Interviewer: The target is a PDZ domain-containing protein from Gastropoda: MADDIVSVTMRRKNTATPWGFNMQGGIDLGCCVYIQKVNPRGIAYKSGVRPGDAILQIGNTPAQYLSHQSAKMEIIRSGNDLDLIVQR

The starting binder is a nanobody: QVQLVESGGGLVRTGGSLRLSCAASGSISRIVFAKWYRQAPGLQREWIATIWTESLKNYASSVEGRFTGSRENEETVYLYLNNLEPEDTAVYYCEVFIRSTEKSYWGQGTQVTVSS

Predicted complex (target, then binder):
Amino acid sequence: MADDIVSVTMRRKNTATPWGFNMQGGIDLGCCVYIQKVNPRGIAYKSGVRPGDAILQIGNTPAQYLSHQSAKMEIIRSGNDLDLIVQR
Amino acid sequence: QVQLVESGGGLVRTGGSLRLSCAASGSISRIVFAKWYRQAPGLQREWIATIWTESLKNYASSVEGRFTGSRENEETVYLYLNNLEPEDTAVYYCEVFIRSTEKSYWGQGTQVTVSS
């Protein structure tokens, strides 16, 4: 079964606009952080994010072994320019 | 309708091996990841392994090196239990996340009993 690595670029005009996904997991919870749900009308969906995507990188930070909280902080630190590398 | 079937448990002697399986059925049932847990009598459920792909797997320290997960296809995940000890006696559960439903599903559990 082949791995499907996808790069996603997301941009928003201010931090008050939600990206439109929720994240679950983290190495502290027994798995890589991943995308659980995606708002079909939101930025993340329109940018190519899909449910079940394992988050391998947030911005320039490898995410495979991040705790849930650390991954959340990296997403917050990305501000209005969020780049992800995911495994689908 | 997604249905999850666990199997492969049984009675084995110390040092023995078993292969557990976790299979999803239904129209377009693709497992994104499978998490394996176990629960021994009187203890809380313990996470032991997560299988995404052949290159993305995580193990609890209590089983690392002895248990190996693998994905055989989009609908089936295995957990190989090697060098079993009496302390591995438990009901083993898998939890799978299915992409098409965006939900997790649990199996009923499969009993593993390790005798001395």
């Amino acid at each position: 079964m082949a791995d499907d690595i996808v790069s996603v670029t997301m941009r928003r005009k201010n931090t008050a606009t939600p990206w439109g996904f929720n994240m679950q997991g983290g190495i502290d919870l027994g798995c890589c952080v991943y995308i659980q749900k995606v708002n079909p009308r939101g930025i993340a969906y329109k940018s190519g994010v899909r449910p079940g995507d394992a988050i391998l990188q947030i911005g320039n930070t490898p995410a495979q072994y991040l705790s849930h909280q650390s991954a959340k902080m990296e997403i917050i630190r990305s501000g209005n320019d969020l780049d992800l590398i995911v495994q689908r | 309708q997604v249905q999850l079937v666990e199997s492969g448990g049984g009675l084995v002697r110390t040092g023995g091996s078993l292969r557990l399986s976790c299979a999803a059925s239904g129209s377009i049932s693709r497992i994104v990841f499978a998490k394996w847990y176990r629960q021994a009598p009187g203890l809380q459920r313990e996470w032991i392994a997560t299988i995404w792909t052949e290159s993305l797997k995580n193990y609890a320290s209590s089983v690392e090196g002895r248990f190996t997960g693998s994905r055989e296809n989009e609908e089936t995940v295995y957990l190989y239990l090697n060098n079993l000890e009496p302390e591995d006696t438990a009901v083993y559960y898998c939890e799978v996340f299915i992409r098409s439903t965006e939900k997790s599903y649990w199996g009923q559990g499969t009993q593993v009993t390790v005798s001395s």

Numbering sequentially along each chain, where do they meet?

Designer: On target strands carrying Tyr34, Gln36, Gly52, Ala54 and Gln87, and on loops carrying Asp3, Ile27, Leu29 through Cys32, Pro51 and Gln64. All three binder CDRs take part, with the aromatic rings of Phe33, Trp52 and Phe97 gathered around target Tyr34. Every structure and outcome we discuss is computed, not measured.

Interviewer: Does the variant with threonine 53 to glutamine and phenylalanine 97 to lysine hold the target more tightly?

Designer: Seemingly not; its predicted grip loosens greatly. Binder Thr53 lies against target Asp3 and hydrogen-bonds to Gln87, while binder Phe97 covers target Tyr34, Gln36 and Gly52. The variant cannot be placed reliably. Trading a ring for a charge may spoil the packing, but either mutation could be responsible. The starting design remains our baseline.

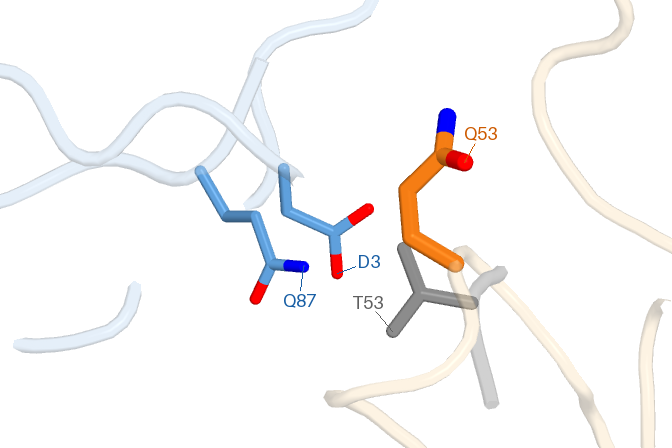
Binder threonine 53 to glutamine near target Asp3 and Gln87, with the old side chain gray, the new one orange and target residues blue. Each close-up shows one of several predicted models, with close polar atoms joined by dashes; the text goes by what most predictions agree on, which may be fewer bonds.

Interviewer: Are tryptophan 52 to tyrosine and serine 55 to threonine worth making?

Designer: Probably not; binding is predicted to fall sharply. Binder Trp52 spans target Cys32, Tyr34 and Ala54, and binder Ser55 hydrogen-bonds to target Asp3. No dependable complex emerges. Threonine retains a hydroxyl, so I suspect the smaller ring at 52.

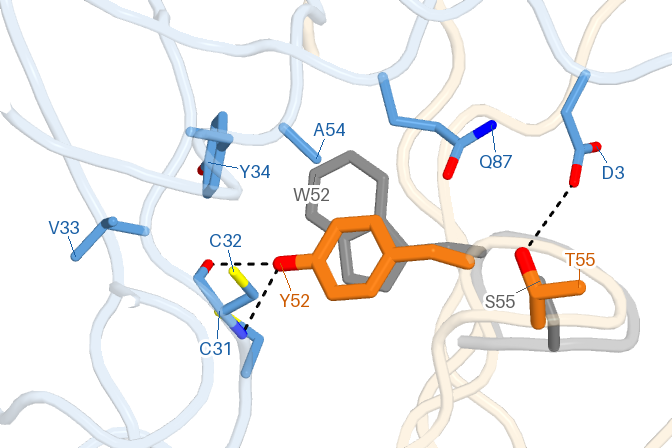
Binder tryptophan 52 to tyrosine and serine 55 to threonine, with target Asp3, Cys32, Tyr34 and Ala54.

Interviewer: Say we change arginine 30 to tyrosine and tryptophan 52 to phenylalanine. Gain, loss, or no real change?

Designer: A large predicted loss, with the binding geometry uncertain. Binder Arg30 has no consistent contact to lose, which again suggests position 52. A single ring may cover too little of that largely nonpolar patch.

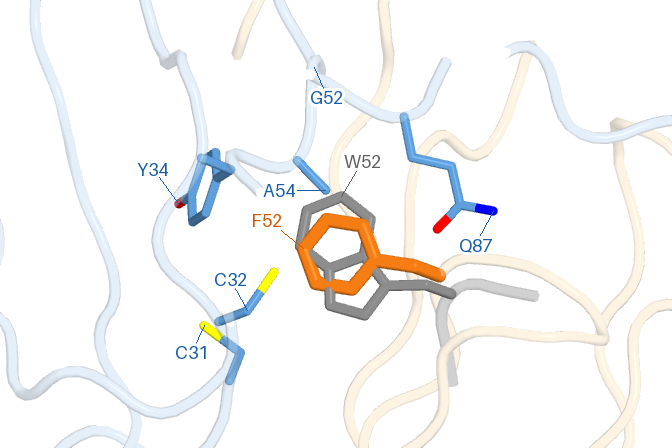
Binder tryptophan 52 to phenylalanine beside target Cys32, Tyr34 and Ala54.

Interviewer: True or false: tryptophan 52 to leucine, threonine 53 to histidine and glutamate 102 to tryptophan would together outperform the baseline.

Designer: False, the variant is predicted to underperform badly, and its contacts cannot be trusted. It removes the broad ring at 52 and adds bulk both beside target Gln87 and where binder Glu102 meets target Pro51. Any of these could hurt.

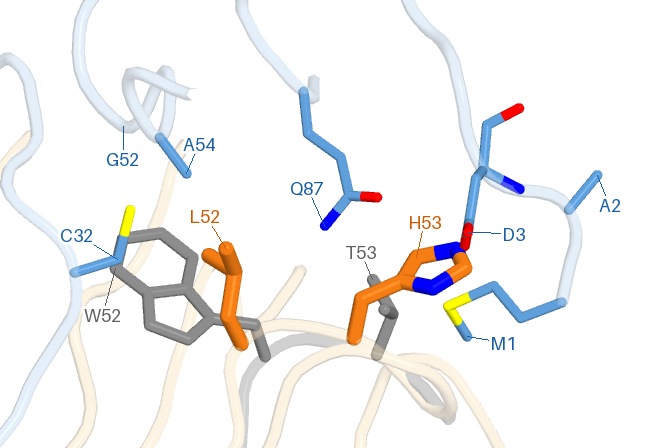
Binder tryptophan 52 to leucine and threonine 53 to histidine, overlaid on the earlier pose near target Asp3, Cys32, Ala54 and Gln87.

Interviewer: Do valine 32 to isoleucine and leucine 56 to glycine cost us anything?

Designer: Yes, much of the predicted binding, along with any clear placement. Binder Val32 rests on target Gly52, and binder Leu56 on target Gln64. Isoleucine might crowd the first contact, while glycine removes the side chain making the second and may loosen CDR2.

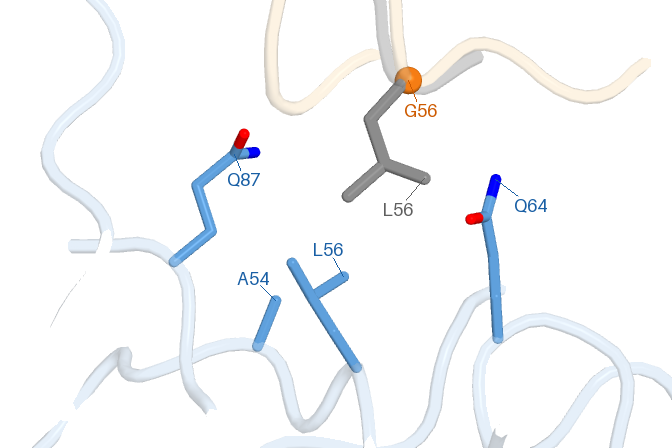
Binder leucine 56 to glycine, overlaid on the earlier pose near target Ala54, Leu56, Gln64 and Gln87.

Interviewer: Do threonine 53 to serine, serine 55 to threonine and asparagine 58 to tyrosine give better affinity than the baseline has?

Designer: Yes, far better predicted affinity. Binder Asn58 touches only target Ile27; tyrosine also reaches Cys31, Cys32, Gln64 and Tyr65, and hydrogen-bonds to the Gln64 backbone. Binder Ser53 hydrogen-bonds to target Asp3 and Gln87, and binder Thr55 keeps the Asp3 bond, though binder Trp47 loses its bond to the target's Gly30 backbone. The ring's wider coverage plausibly drives the gain, but it is not tested alone. All three mutations enter the baseline.

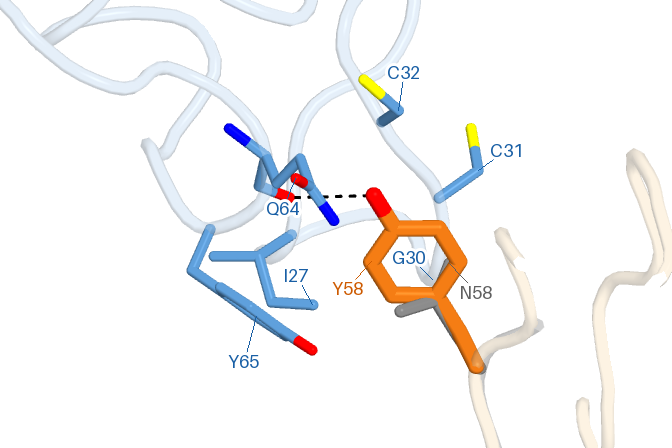
Binder asparagine 58 to tyrosine among target Ile27, Cys31, Cys32, Gln64 and Tyr65.

Interviewer: With tyrosine 58 to phenylalanine and arginine 99 to lysine, does the binder hold on more tightly?

Designer: Seemingly not; its modelled grip is far looser. Phenylalanine keeps most of the packing but lacks the hydroxyl to bond with target Gln64. Binder Arg99 hydrogen-bonds to the target's Pro51 backbone, whereas lysine finds no lasting contact. Two backbone bonds vanish together, so their costs cannot be separated.

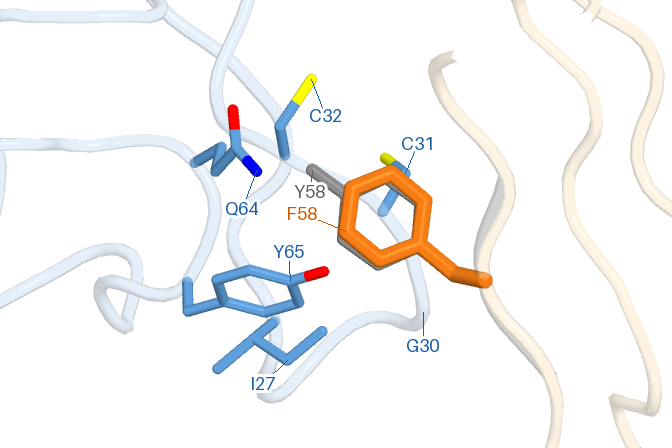
Binder tyrosine 58 to phenylalanine with target Ile27, Cys31, Gln64 and Tyr65.

Interviewer: What about serine 53 to leucine with phenylalanine 97 to tyrosine? Worth it?

Designer: Not for binding; no real change is expected. Binder Leu53 lies against target Asp3 and Gln87 without serine's hydrogen bonds. Binder Tyr97 preserves the ring contacts, touches target Gly52 and bonds to the Gln36 backbone, and binder Arg71 meets target Met1. Gains and losses may cancel, or both may be small. The baseline stays.

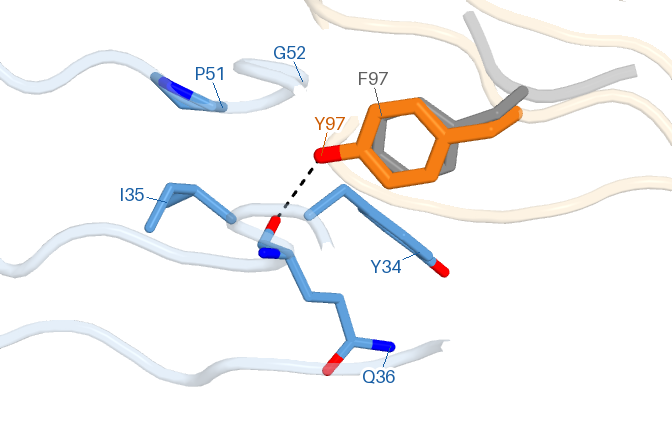
Binder phenylalanine 97 to tyrosine near target Tyr34, Gln36 and Gly52.

Interviewer: Suppose we introduce phenylalanine 33 to histidine and arginine 99 to lysine. Gain, loss, or neither?

Designer: A heavy computed loss. Binder His33 still meets target Tyr34, though with a smaller, more polar ring. Binder Lys99 again misses target Pro51, and binder Lys35 loses its hydrogen bond to the target's Leu29 backbone, so the disturbance seems to spread beyond the mutated positions.

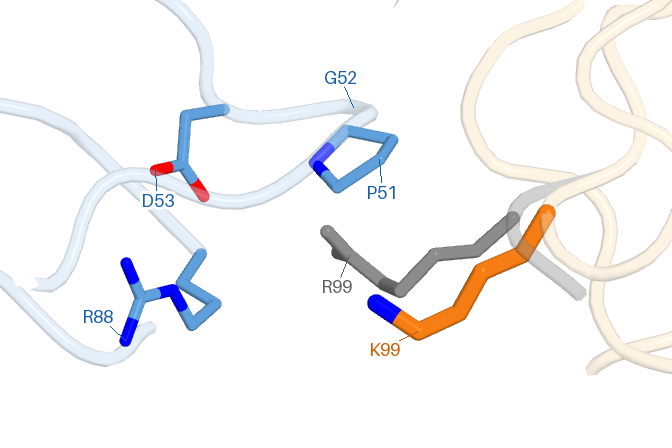
Binder arginine 99 to lysine near target Pro51 and Arg88.

Interviewer: True or false: phenylalanine 33 to methionine, serine 53 to glycine and glutamate 102 to tyrosine would beat the baseline.

Designer: False, predicted binding falls far short. Binder Met33 leaves target Tyr34, binder Gly53 only grazes target Asp3 and Gln87, and binder Tyr102 stays on target Pro51. CDR2 rearranges its hydrogen bonds, while binder Lys35 and Arg99 lose theirs. Both variants replacing Phe33 lose that Lys35 bond, suggesting the ring helps seat its neighbour.

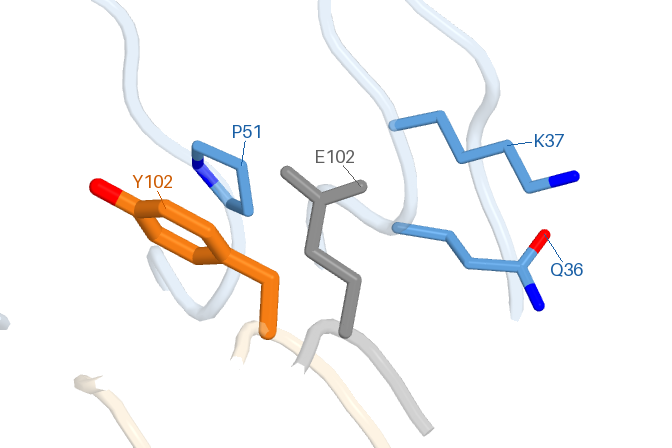
Binder glutamate 102 to tyrosine beside target Gln36, Lys37 and Pro51.

Interviewer: Is there a binding cost to arginine 99 to tryptophan plus glutamate 102 to glutamine?

Designer: Yes, a steep one is predicted. Both original binder residues contact target Pro51, and the variant has no convincing docked arrangement. A rigid, bulky tryptophan may fit poorly there, or glutamate's charge may matter.

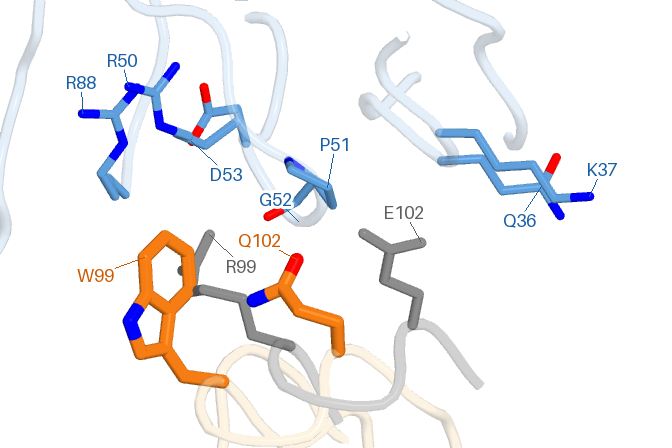
Binder arginine 99 to tryptophan and glutamate 102 to glutamine, with target Lys37, Pro51 and Arg88.

Interviewer: Do phenylalanine 97 to methionine and arginine 99 to serine improve affinity?

Designer: No, predicted affinity is poorer. Binder Met97 keeps target Tyr34 and Gln36 and adds Gly52, and binder Tyr58 picks up target Gly30, but binder Ser99 hardly reaches target Pro51. The lost hydrogen bond could matter, or flexible methionine may be a poor substitute for a flat ring.

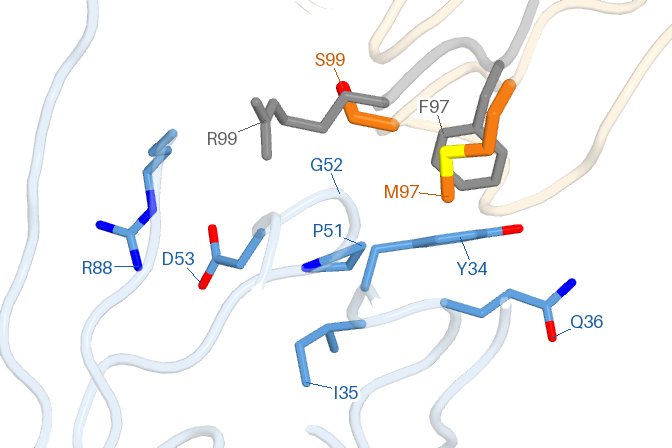
Binder phenylalanine 97 to methionine and arginine 99 to serine, with target Tyr34, Gln36 and Pro51.

Interviewer: Does the variant with lysine 35 to asparagine and leucine 56 to threonine grip more tightly?

Designer: Seemingly not; its computed hold weakens drastically, and its position is unresolved. In the baseline, binder Lys35 bonds to target Leu29, and binder Leu56 nestles against the target's Leu56, Gln64 and Gln87. Asparagine may be too short for the bond, and threonine too small and polar for the packing.

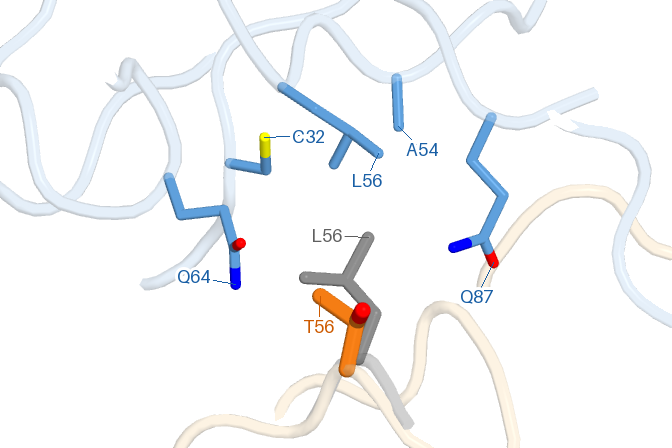
Binder leucine 56 to threonine, overlaid on the earlier pose near target Leu56, Gln64 and Gln87.

Interviewer: Would threonine 50 to aspartate, tyrosine 58 to arginine and glutamate 102 to lysine be worthwhile?

Designer: Probably not; binding is predicted to drop steeply, and the binder sits differently. Binder Thr50 bonds to the target's Gly30 backbone and touches Cys31, whereas aspartate merely brushes target Gln57. Binder Arg58 leaves tyrosine's patch and skims target Ser7, and binder Lys102 has no stable partner. The original site probably accommodates these new charges poorly.

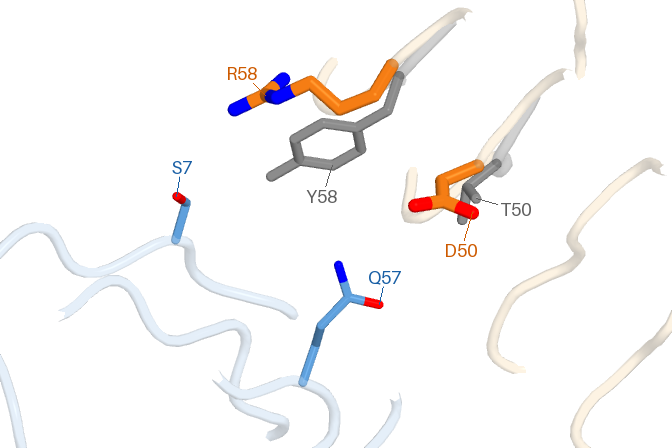
Binder tyrosine 58 to arginine and threonine 50 to aspartate near target Ser7 and Gln57, with the old binder overlaid on the new pose.

Interviewer: Say we combine lysine 35 to serine, tyrosine 58 to asparagine and arginine 99 to asparagine. Which way does binding go?

Designer: Far down, by prediction, with no trustworthy complex. The original side chains bond to the target backbone at Leu29, Gln64 and Pro51, respectively. Shorter replacements probably cannot span those gaps, and position 58 also gives up its ring.

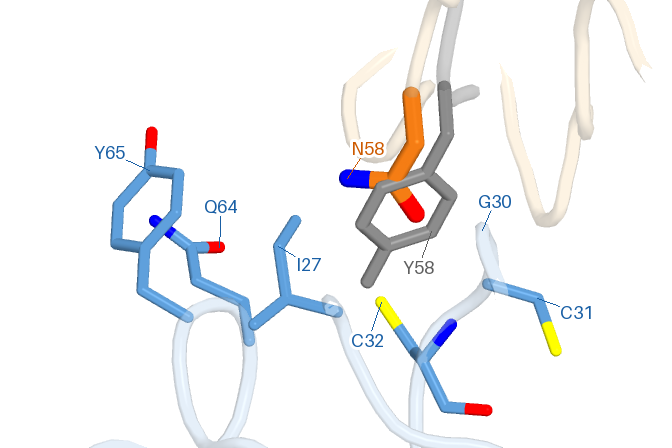
Binder tyrosine 58 to asparagine among target Ile27, Cys31, Gln64 and Tyr65.

Interviewer: True or false: valine 32 to tyrosine, tyrosine 58 to leucine and phenylalanine 97 to leucine would outperform the baseline.

Designer: False, the variant is expected to bind far worse, and its placement is uncertain. Leucine is hydrophobic but lacks the flat faces that meet target Tyr65 and Tyr34. Tyrosine at binder position 32 may also crowd target Gly52.

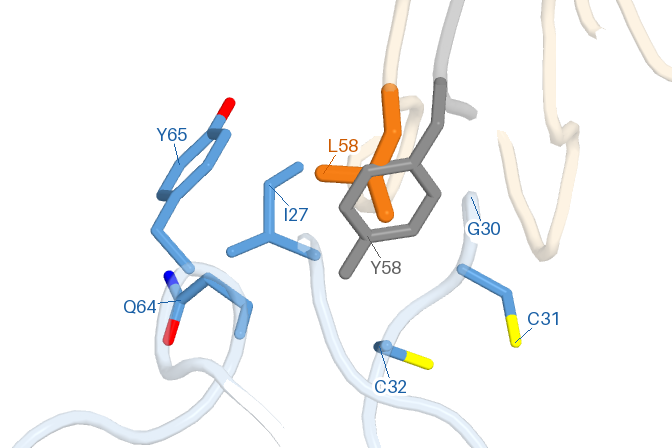
Binder tyrosine 58 to leucine beside target Ile27, Cys32, Gln64 and Tyr65.

Interviewer: Do valine 32 to alanine and arginine 99 to glycine cost us any binding?

Designer: No, the variant gains predicted binding. Binder Ala32 still rests on target Gly52. Binder Gly99 gives up the bond to target Pro51, but also removes a positive charge near target Arg88. Meanwhile binder Glu102 gains a hydrogen bond to the target's Val38 backbone, and binder Tyr58 reaches target Gly30.

Charge relief may help, yet the serine, asparagine and tryptophan variants also remove that charge and fare worse, each with other mutations. Perhaps glycine lets CDR3 settle differently, or alanine fits better. Both mutations join the baseline.

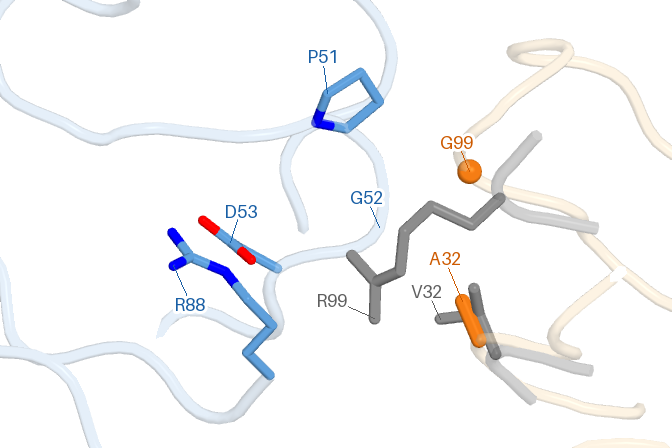
Binder arginine 99 to glycine and valine 32 to alanine, with target Pro51, Gly52 and Arg88.

Interviewer: Do tryptophan 52 to phenylalanine, serine 53 to histidine and glutamate 102 to leucine give better affinity than that baseline?

Designer: No, far poorer modelled affinity, with no reliable fit. Besides shrinking the ring at 52, the variant replaces the serine bonded to target Gln87 and the glutamate that touches target Lys37 and Pro51 and bonds to Val38. Each change could contribute.

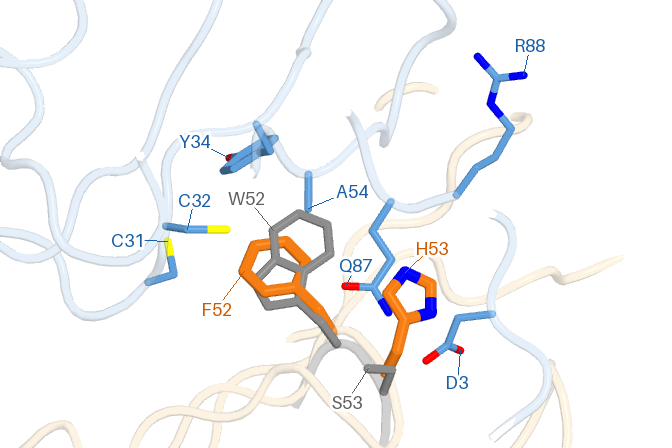
Binder tryptophan 52 to phenylalanine and serine 53 to histidine, with target Asp3, Cys32, Tyr34 and Gln87.

Interviewer: Which design comes out best overall?

Designer: The one carrying valine 32 to alanine, threonine 53 to serine, serine 55 to threonine, asparagine 58 to tyrosine and arginine 99 to glycine. It is predicted to bind far better than the start, with moderate confidence in the interface.

Its sequence is: QVQLVESGGGLVRTGGSLRLSCAASGSISRIAFAKWYRQAPGLQREWIATIWSETLKYYASSVEGRFTGSRENEETVYLYLNNLEPEDTAVYYCEVFIGSTEKSYWGQGTQVTVSS

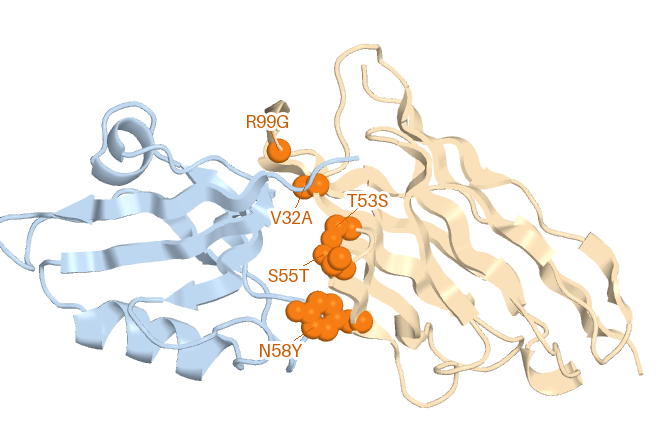
The whole final complex, with the target pale blue, the binder pale orange and side chains that differ from the start as orange spheres.

Interviewer: So what does this target want from a binder?

Designer: The predictions favor aromatic packing supported by hydrogen bonds to the target's backbone. Binder Phe33, Trp52 and Phe97 surround target Tyr34, with tyrosine apparently tolerated at 97. Binder Tyr58 covers the patch around target Ile27, Cys31 and Tyr65 while bonding to Gln64. Binder Lys35, Thr50 and Glu102 supply polar partners for the target backbone at Leu29, Gly30 and Val38.

They also favor small hydroxyl side chains at binder positions 53 and 55, facing target Gln87 and Asp3, along with leucine at 56 and alanine at 32 paired with glycine at 99. They argue against shrinking Trp52 or Leu56, replacing Phe33 or Tyr58, shortening Lys35, or putting charges at binder positions 50, 58 and 97. Because every variant combines mutations, each single-position preference remains an inference.